The target is a carrier domain-containing protein from Actinomycetes, or possibly one domain of it: MPTDQYTHVLEILTNYVSTGLLGDENAADLTADTPLLELGVLNSVETARLVAYIRETFGVRLPPASMTAGNFRDLKAIATLVAAQLPEAAADKPVPAGVDGGVRG

Our starting point is a 92-residue helical minibinder: SKKAKEKLEKIAEELEKLQDEAVEELLEAKEKGGPEIEKVVKKYEKKGEKLKDKYIEIVEEEGVDDEELIRKVRKKIIYFFFDLYFLREILQ

Predicted complex (target, then binder):
Amino acid sequence: MPTDQYTHVLEILTNYVSTGLLGDENAADLTADTPLLELGVLNSVETARLVAYIRETFGVRLPPASMTAGNFRDLKAIATLVAAQLPEAAADKPVPAGVDGGVRG
Amino acid sequence: SKKAKEKLEKIAEELEKLQDEAVEELLEAKEKGGPEIEKVVKKYEKKGEKLKDKYIEIVEEEGVDDEELIRKVRKKIIYFFFDLYFLREILQ
Repeated sequence: MPTDQYTHVLEILTNYVSTGLLGDENAADLTADTPLLELGVLNSVETARLVAYIRETFGVRLPPASMTAGNFRDLKAIATLVAAQLPEAAADKPVPAGVDGGVRG
Repeated sequence: SKKAKEKLEKIAEELEKLQDEAVEELLEAKEKGGPEIEKVVKKYEKKGEKLKDKYIEIVEEEGVDDEELIRKVRKKIIYFFFDLYFLREILQ
């Protein structure tokens, strides 16, 4: 199950790709599984710009060893990588569904 | 043919090994500076192009009736060159 951080990152990165790299017709077909590298939507220069955008937007410095085609193949992979690098507040504070404040015993 | 499929599978294995070697050498070259990075990029670019040429020959001249394997190996070729050039961009 994706975390709230993952969903937030995915939405922002989806907007980045759809508004900055795609035309209107292609943006309507964009999903988290769209194979960005195979389709040429992301090339190496565009991906380096995306890394800079991630650093500016989320404050995340991706390890160089993680900067691989496998991690940048689609939005799901990129968002997973970025979310794993965010401060661990979400990881230490699971967000259980349906917990109303009364179960704090 | 069966031999052609085996050749493609071997290329996929060689690409994975070559990719791992290129990443390792690029990370080491970062400590030595941009000229060394470019030297490593050129080295692996040549090796990758040889594998790409073999792939093209097998697919176009010998023929393979396994489209999933053809796509899998083509993807690995795309990923190999992407990784090489991506690391060149971000390590400098």

The site combines hydrophobic target residues, including Leu37, Ala48, Met67 and Phe72, with polar ones such as Glu38 and Ser44. The binder covers it mainly with its third helix, centred on Phe82 and Phe86. Every structure and outcome we discuss is computed, and none is measured. We compare each trial with the reference, the best design so far.

## Trial 1

If the binder is given F82Y, F86Y and L87M, it is predicted to bind far worse. Binder Phe82 sits against target Leu37 and Thr47, Phe86 against Val51, Met67 and Phe72, and Leu87 only grazes the site. The variant has no reliable pose, perhaps because burying two hydroxyls is costly.

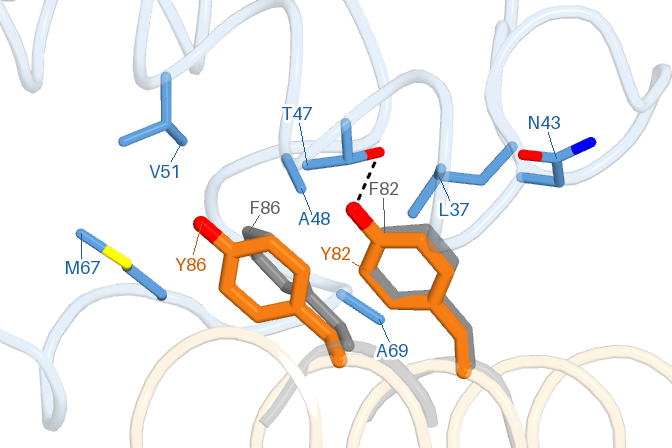
F82Y and F86Y near target Leu37, Thr47 and Met67, with old side chains gray, new ones orange and target residues blue. Here and below, any dashes link polar atoms that lie close in one sampled model; the description keeps to bonds found in a majority of the models.

## Trial 2

In the model, F82D, D83I and E89F render the binder much less sticky. A charge replaces the ring at binder position 82, and isoleucine cannot reproduce Asp83's hydrogen bond to the target's Ala69 backbone. Either could explain why no convincing complex emerges.

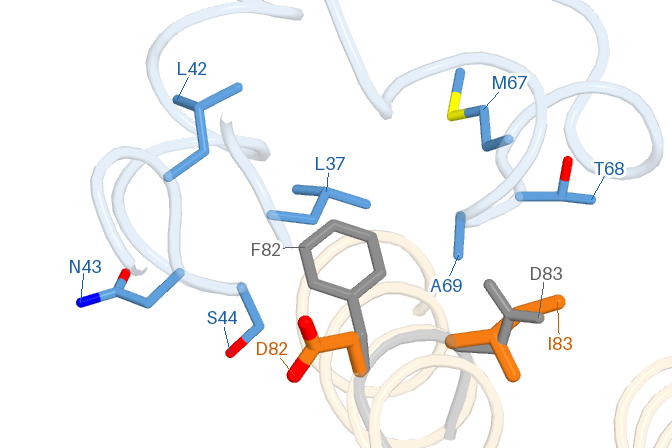
F82D and D83I, overlaid on the earlier pose, near target Leu37, Thr68 and Ala69.

## Trial 3

For the A12G and L27F variant, we'd expect stronger binding than the reference's. Both lie in the binder's first helix. Position 12 makes no lasting target contact, while Phe27, like the leucine before it, rests on target Pro64. Aromatic rings pair well with proline, which may help. Binder Ile78 also gains target Glu38, and binder Leu91 leaves Pro64. We keep both mutations.

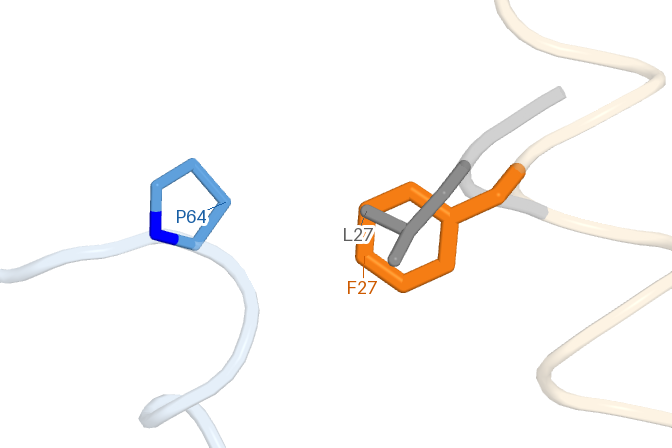
L27F beside target Pro64.

## Trial 4

The mutant with Y79D and F86Q is classed as strongly affinity-reducing in the prediction. Binder Tyr79 normally covers target Ala69, and Phe86 fills the patch around Met67. Polar replacements probably suit these surfaces poorly, and the pose becomes uncertain.

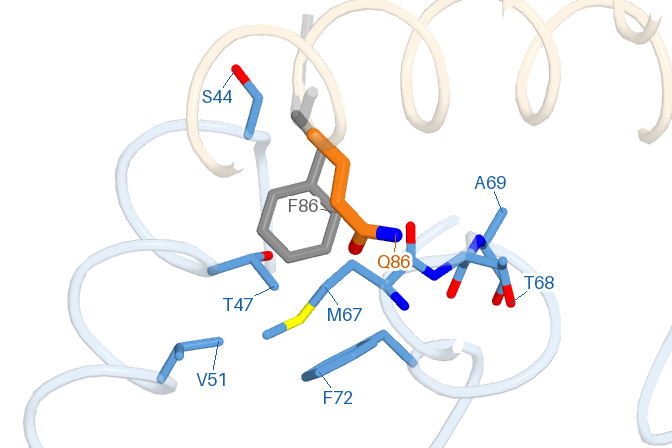
F86Q, overlaid on the earlier pose, near target Val51, Met67 and Phe72.

## Trial 5

The binder bearing E16D and E89I is predicted to outperform the reference. Position 16 stays out of the interface. Binder Ile89 meets target Ser44 and Val45 as the glutamate does, but a hydrocarbon plausibly suits valine better. The binder backbone at 82 and 86 also gains hydrogen bonds to Ser44. Both mutations carry forward.

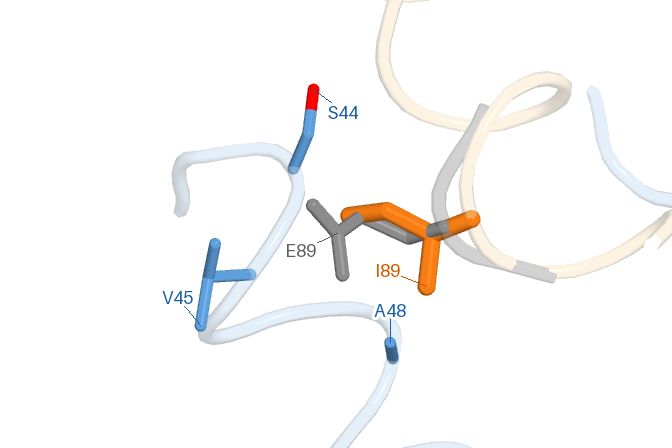
E89I beside target Ser44, Val45 and Ala48.

## Trial 6

Our computed annotation for I78K, F82L and F86V is sharply affinity-reducing. Binder Ile78, which touches target Glu38, becomes charged, and both central rings give way to smaller side chains. Lost hydrophobic coverage may be why no dependable pose remains.

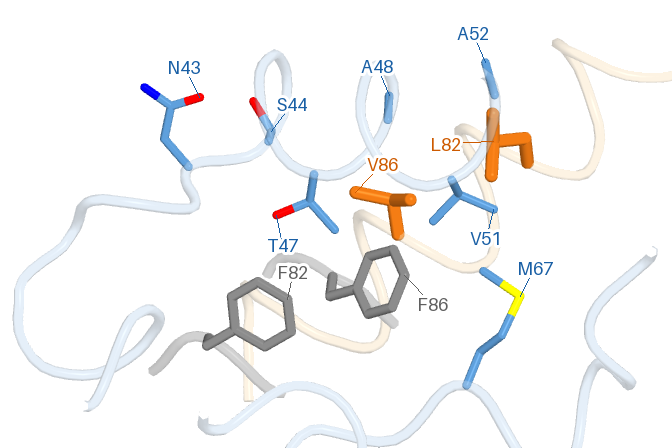
F86V and F82L near target Asn43, Thr47 and Met67.

## Trial 7

Given K75N, Y79I and F86S, the binder is expected to bind far worse. In the reference, these positions touch target Glu38, Leu37 and Met67, respectively. The variant cannot be placed with confidence, and serine seems a small, polar substitute for a ring.

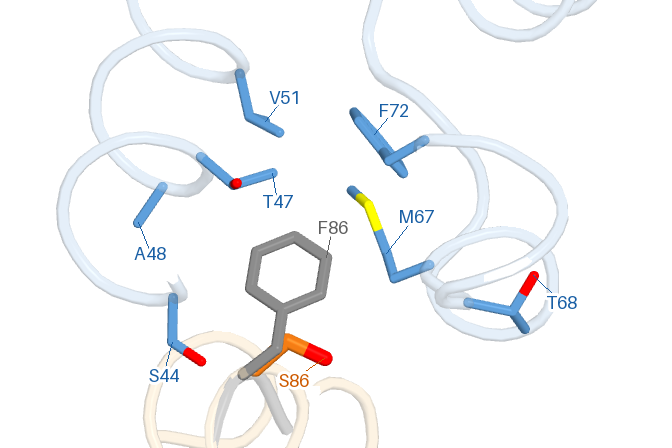
F86S, overlaid on the earlier pose, near target Thr47, Met67 and Phe72.

## Trial 8

F86A and I89V leave the modelled binder much less sticky. Both trim binder side chains, one facing target Met67 and Phe72, the other Ser44 and Val45. No clear pose results, possibly because too little bulk remains.

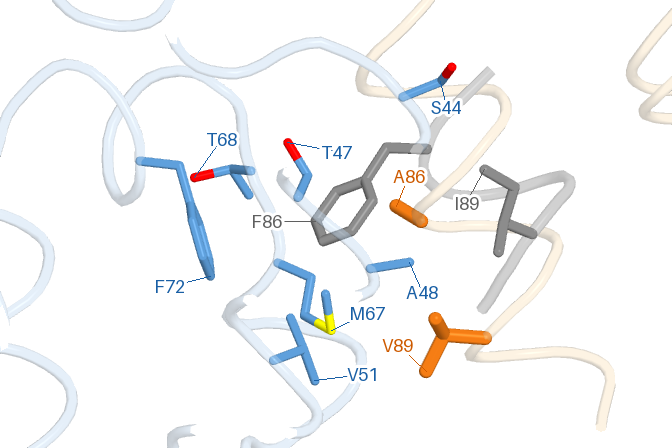
F86A and I89V near target Ser44, Ala48 and Met67.

## Trial 9

With I78Y, Y79M and I89N, we'd expect much weaker binding. The original binder residues lie against target Glu38, Leu37 and Val45, respectively. Losing the ring at 79 or making 89 polar could hurt, but without a trustworthy pose we cannot tell.

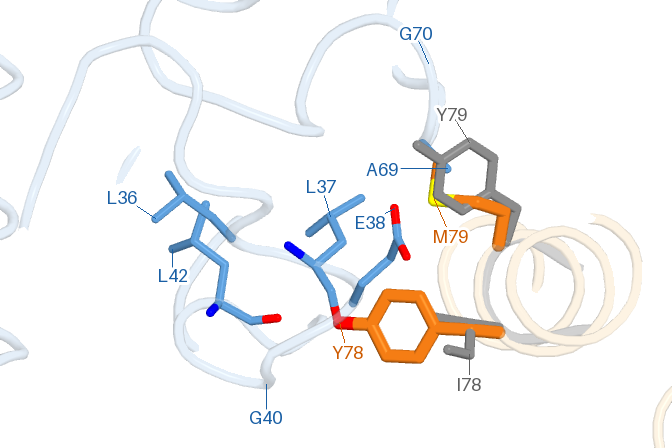
Y79M and I78Y, overlaid on the earlier pose, near target Leu37, Glu38 and Ala69.

## Trial 10

The F86L and I89E mutant falls in the strongly affinity-reducing class, by prediction. Binder Leu86 keeps target Thr47, Ala48 and Met67 but loses Phe72, and Glu89 holds only Val45. Both backbone hydrogen bonds to target Ser44 disappear, as does binder Ile78's contact with Glu38. This trial alone cannot separate the two mutations.

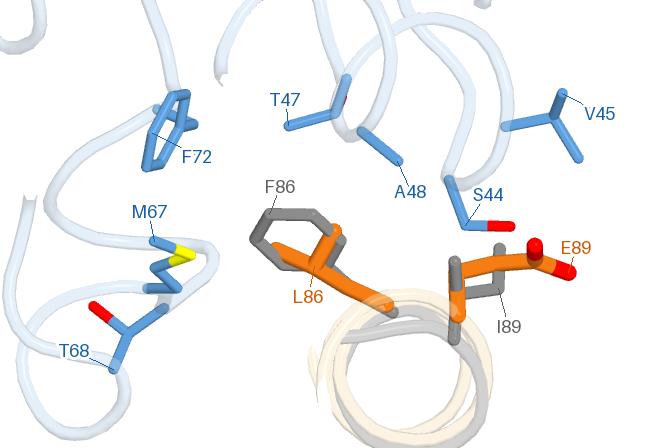
F86L and I89E near target Ser44, Val45 and Phe72.

## Trial 11

The binder bearing K72E, K75R and F86L is computed to beat the reference. Position 72 has no stable target contact. Binder Arg75 retains the lysine's packing against target Glu38 and adds a salt bridge. Leu86 again gives up target Phe72 and its own bond to Ser44, but binder Phe82 now reaches target Phe72 and Thr68, and binder Ile90 reaches Pro64.

We keep all three mutations. Leucine can evidently serve at 86, which points toward I89E as the problem in the previous trial.

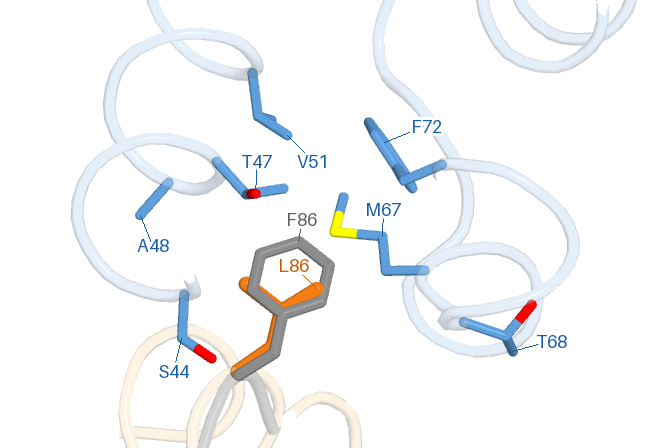
F86L near target Thr47, Ala48, Met67 and Phe72.

## Trial 12

The predicted annotation for E57K and I90V is roughly affinity-neutral. Position 57, in the binder's second helix, is outside the interface. Val90 keeps target Met67 and loses Pro64, suggesting that this particular contact is dispensable. The reference stands.

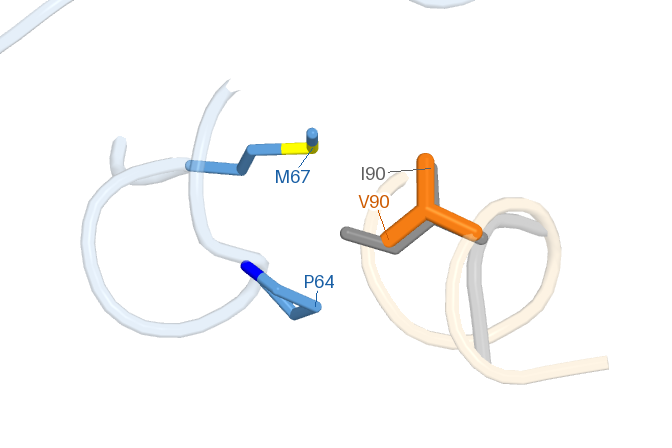
I90V beside target Pro64 and Met67.

## Trial 13

If the binder receives I78M, Y85F and I89T, it is predicted to bind far worse. Position 78 shifts from target Leu37 to Glu38, and 85 still only brushes Ser44. Thr89 keeps target Ala48 but loses Ser44 and Val45, while binder Phe82 loses Thr68 and its hydrogen bond to Ser44. Binder Ile90 trades Pro64 for Ala48 and Val51, apparently without compensating.

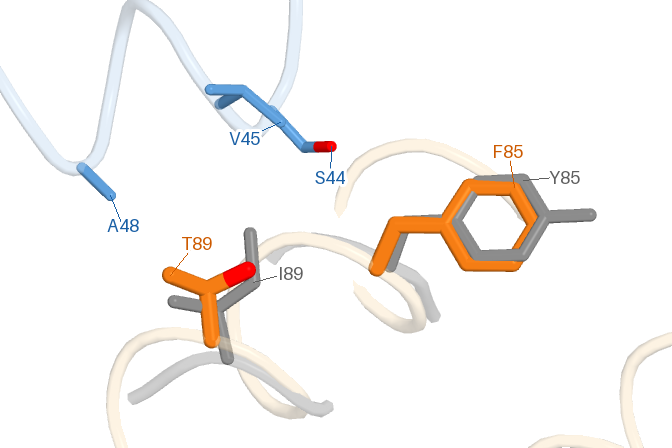
I89T and Y85F near target Ser44, Val45 and Ala48.

## Trial 14

F81P and L87V make the binder far less sticky in the model, with no settled pose. Both original residues merely skim the target, so contacts explain little. Proline may distort the binder's third helix right beside Phe82.

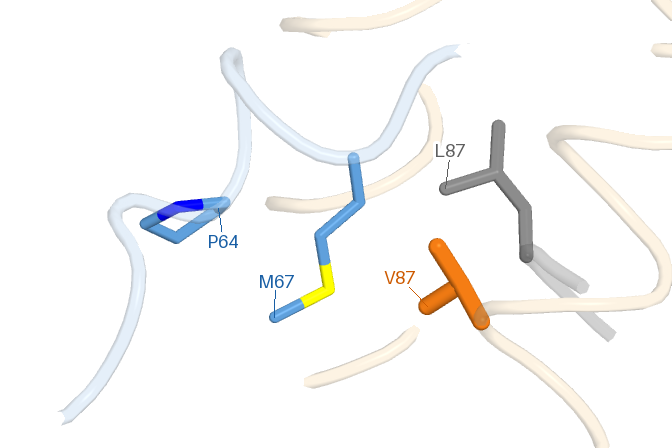
L87V beside target Pro64 and Met67.

## Trial 15

For D83Y and I89T, we'd expect binding well below the reference's. Bulky tyrosine probably cannot preserve binder Asp83's bond to the target's Ala69 backbone, and threonine offers less hydrophobic surface to target Val45. The variant's placement is unresolved.

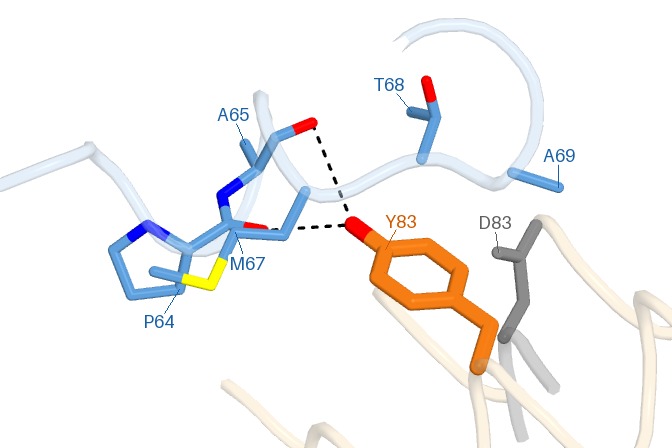
D83Y near target Met67, Thr68 and Ala69.

## Trial 16

The K2N and A4S mutant is classed as about neutral for predicted affinity. Neither position, at the start of the binder's first helix, engages the target before or after. We retain the reference.

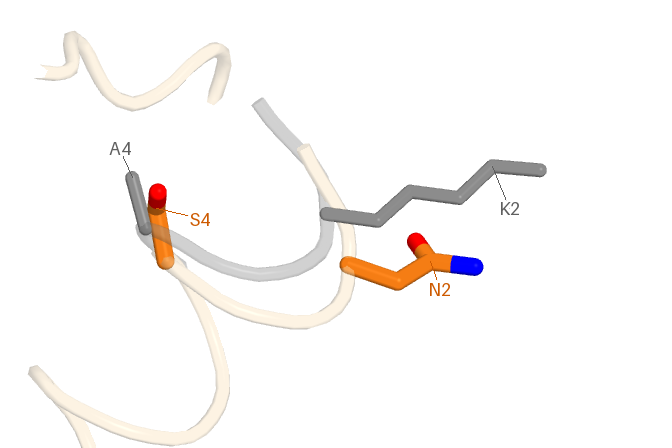
K2N and A4S, with no target residue near enough to draw.

## Trial 17

The binder bearing R74K and L86V is predicted to fall far short of the reference. Position 74 loses a glancing contact with target Glu38. Val86 keeps target Thr47 and gains Ser44, but loses Ala48 and Met67, while binder Phe82 parts from Asn43 and Ser44. Valine, shorter and less suited to helices than leucine, may seat this stretch poorly.

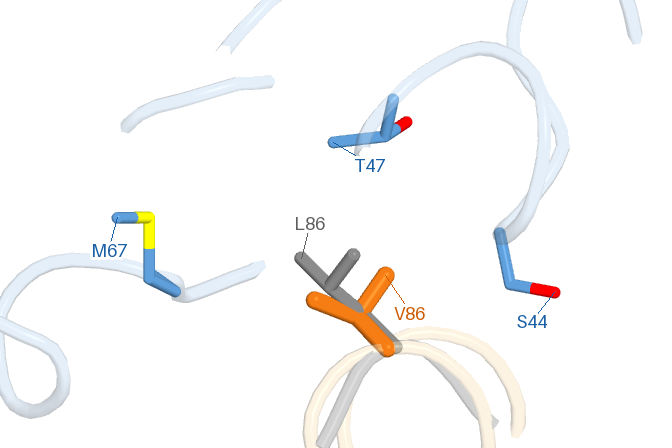
L86V, with the old binder overlaid on the new pose, near target Ser44, Thr47 and Met67.

## What the target wants

The overall best comes from trial 11 and carries A12G, E16D, L27F, K72E, K75R, F86L and E89I. Its interface is confidently modelled, and it is predicted to bind far better than the start.

Here is its sequence: SKKAKEKLEKIGEELDKLQDEAVEELFEAKEKGGPEIEKVVKKYEKKGEKLKDKYIEIVEEEGVDDEELIREVRRKIIYFFFDLYLLRIILQ

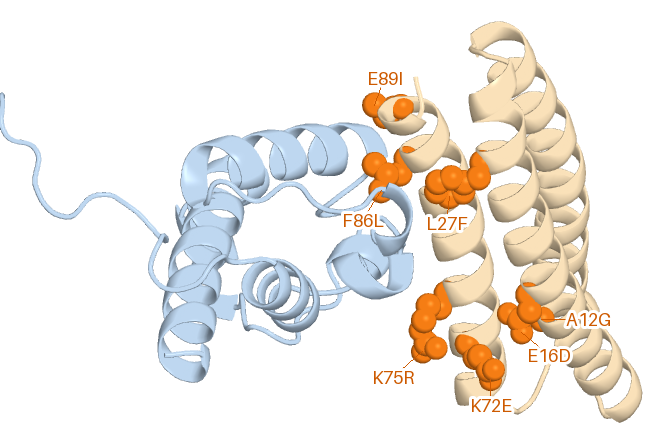
The final complex, with the target pale blue, the binder pale orange and the changed side chains as orange spheres.

Because mutations always come in groups here, individual preferences are inferences. The predictions favor an unbroken third helix with a hydrophobic face. On the binder, that means phenylalanine at 82 to span target Leu37 to Phe72, leucine or phenylalanine at 86 to reach Ala48 and Met67, and isoleucine at 89 against Ser44 and Val45. Binder Ile78, Tyr79 and Phe27 flank this core, and 90 accepts isoleucine or valine.

They also favor polar anchors: binder Asp83 bonded to the target's Ala69 backbone, the Phe82 backbone bonded to target Ser44, and binder Arg71 and Arg75 paired with target Glu38. They argue against replacing Phe82 or Asp83, putting small or polar side chains at 86, making 89 polar or charged, and introducing proline into the binding helix.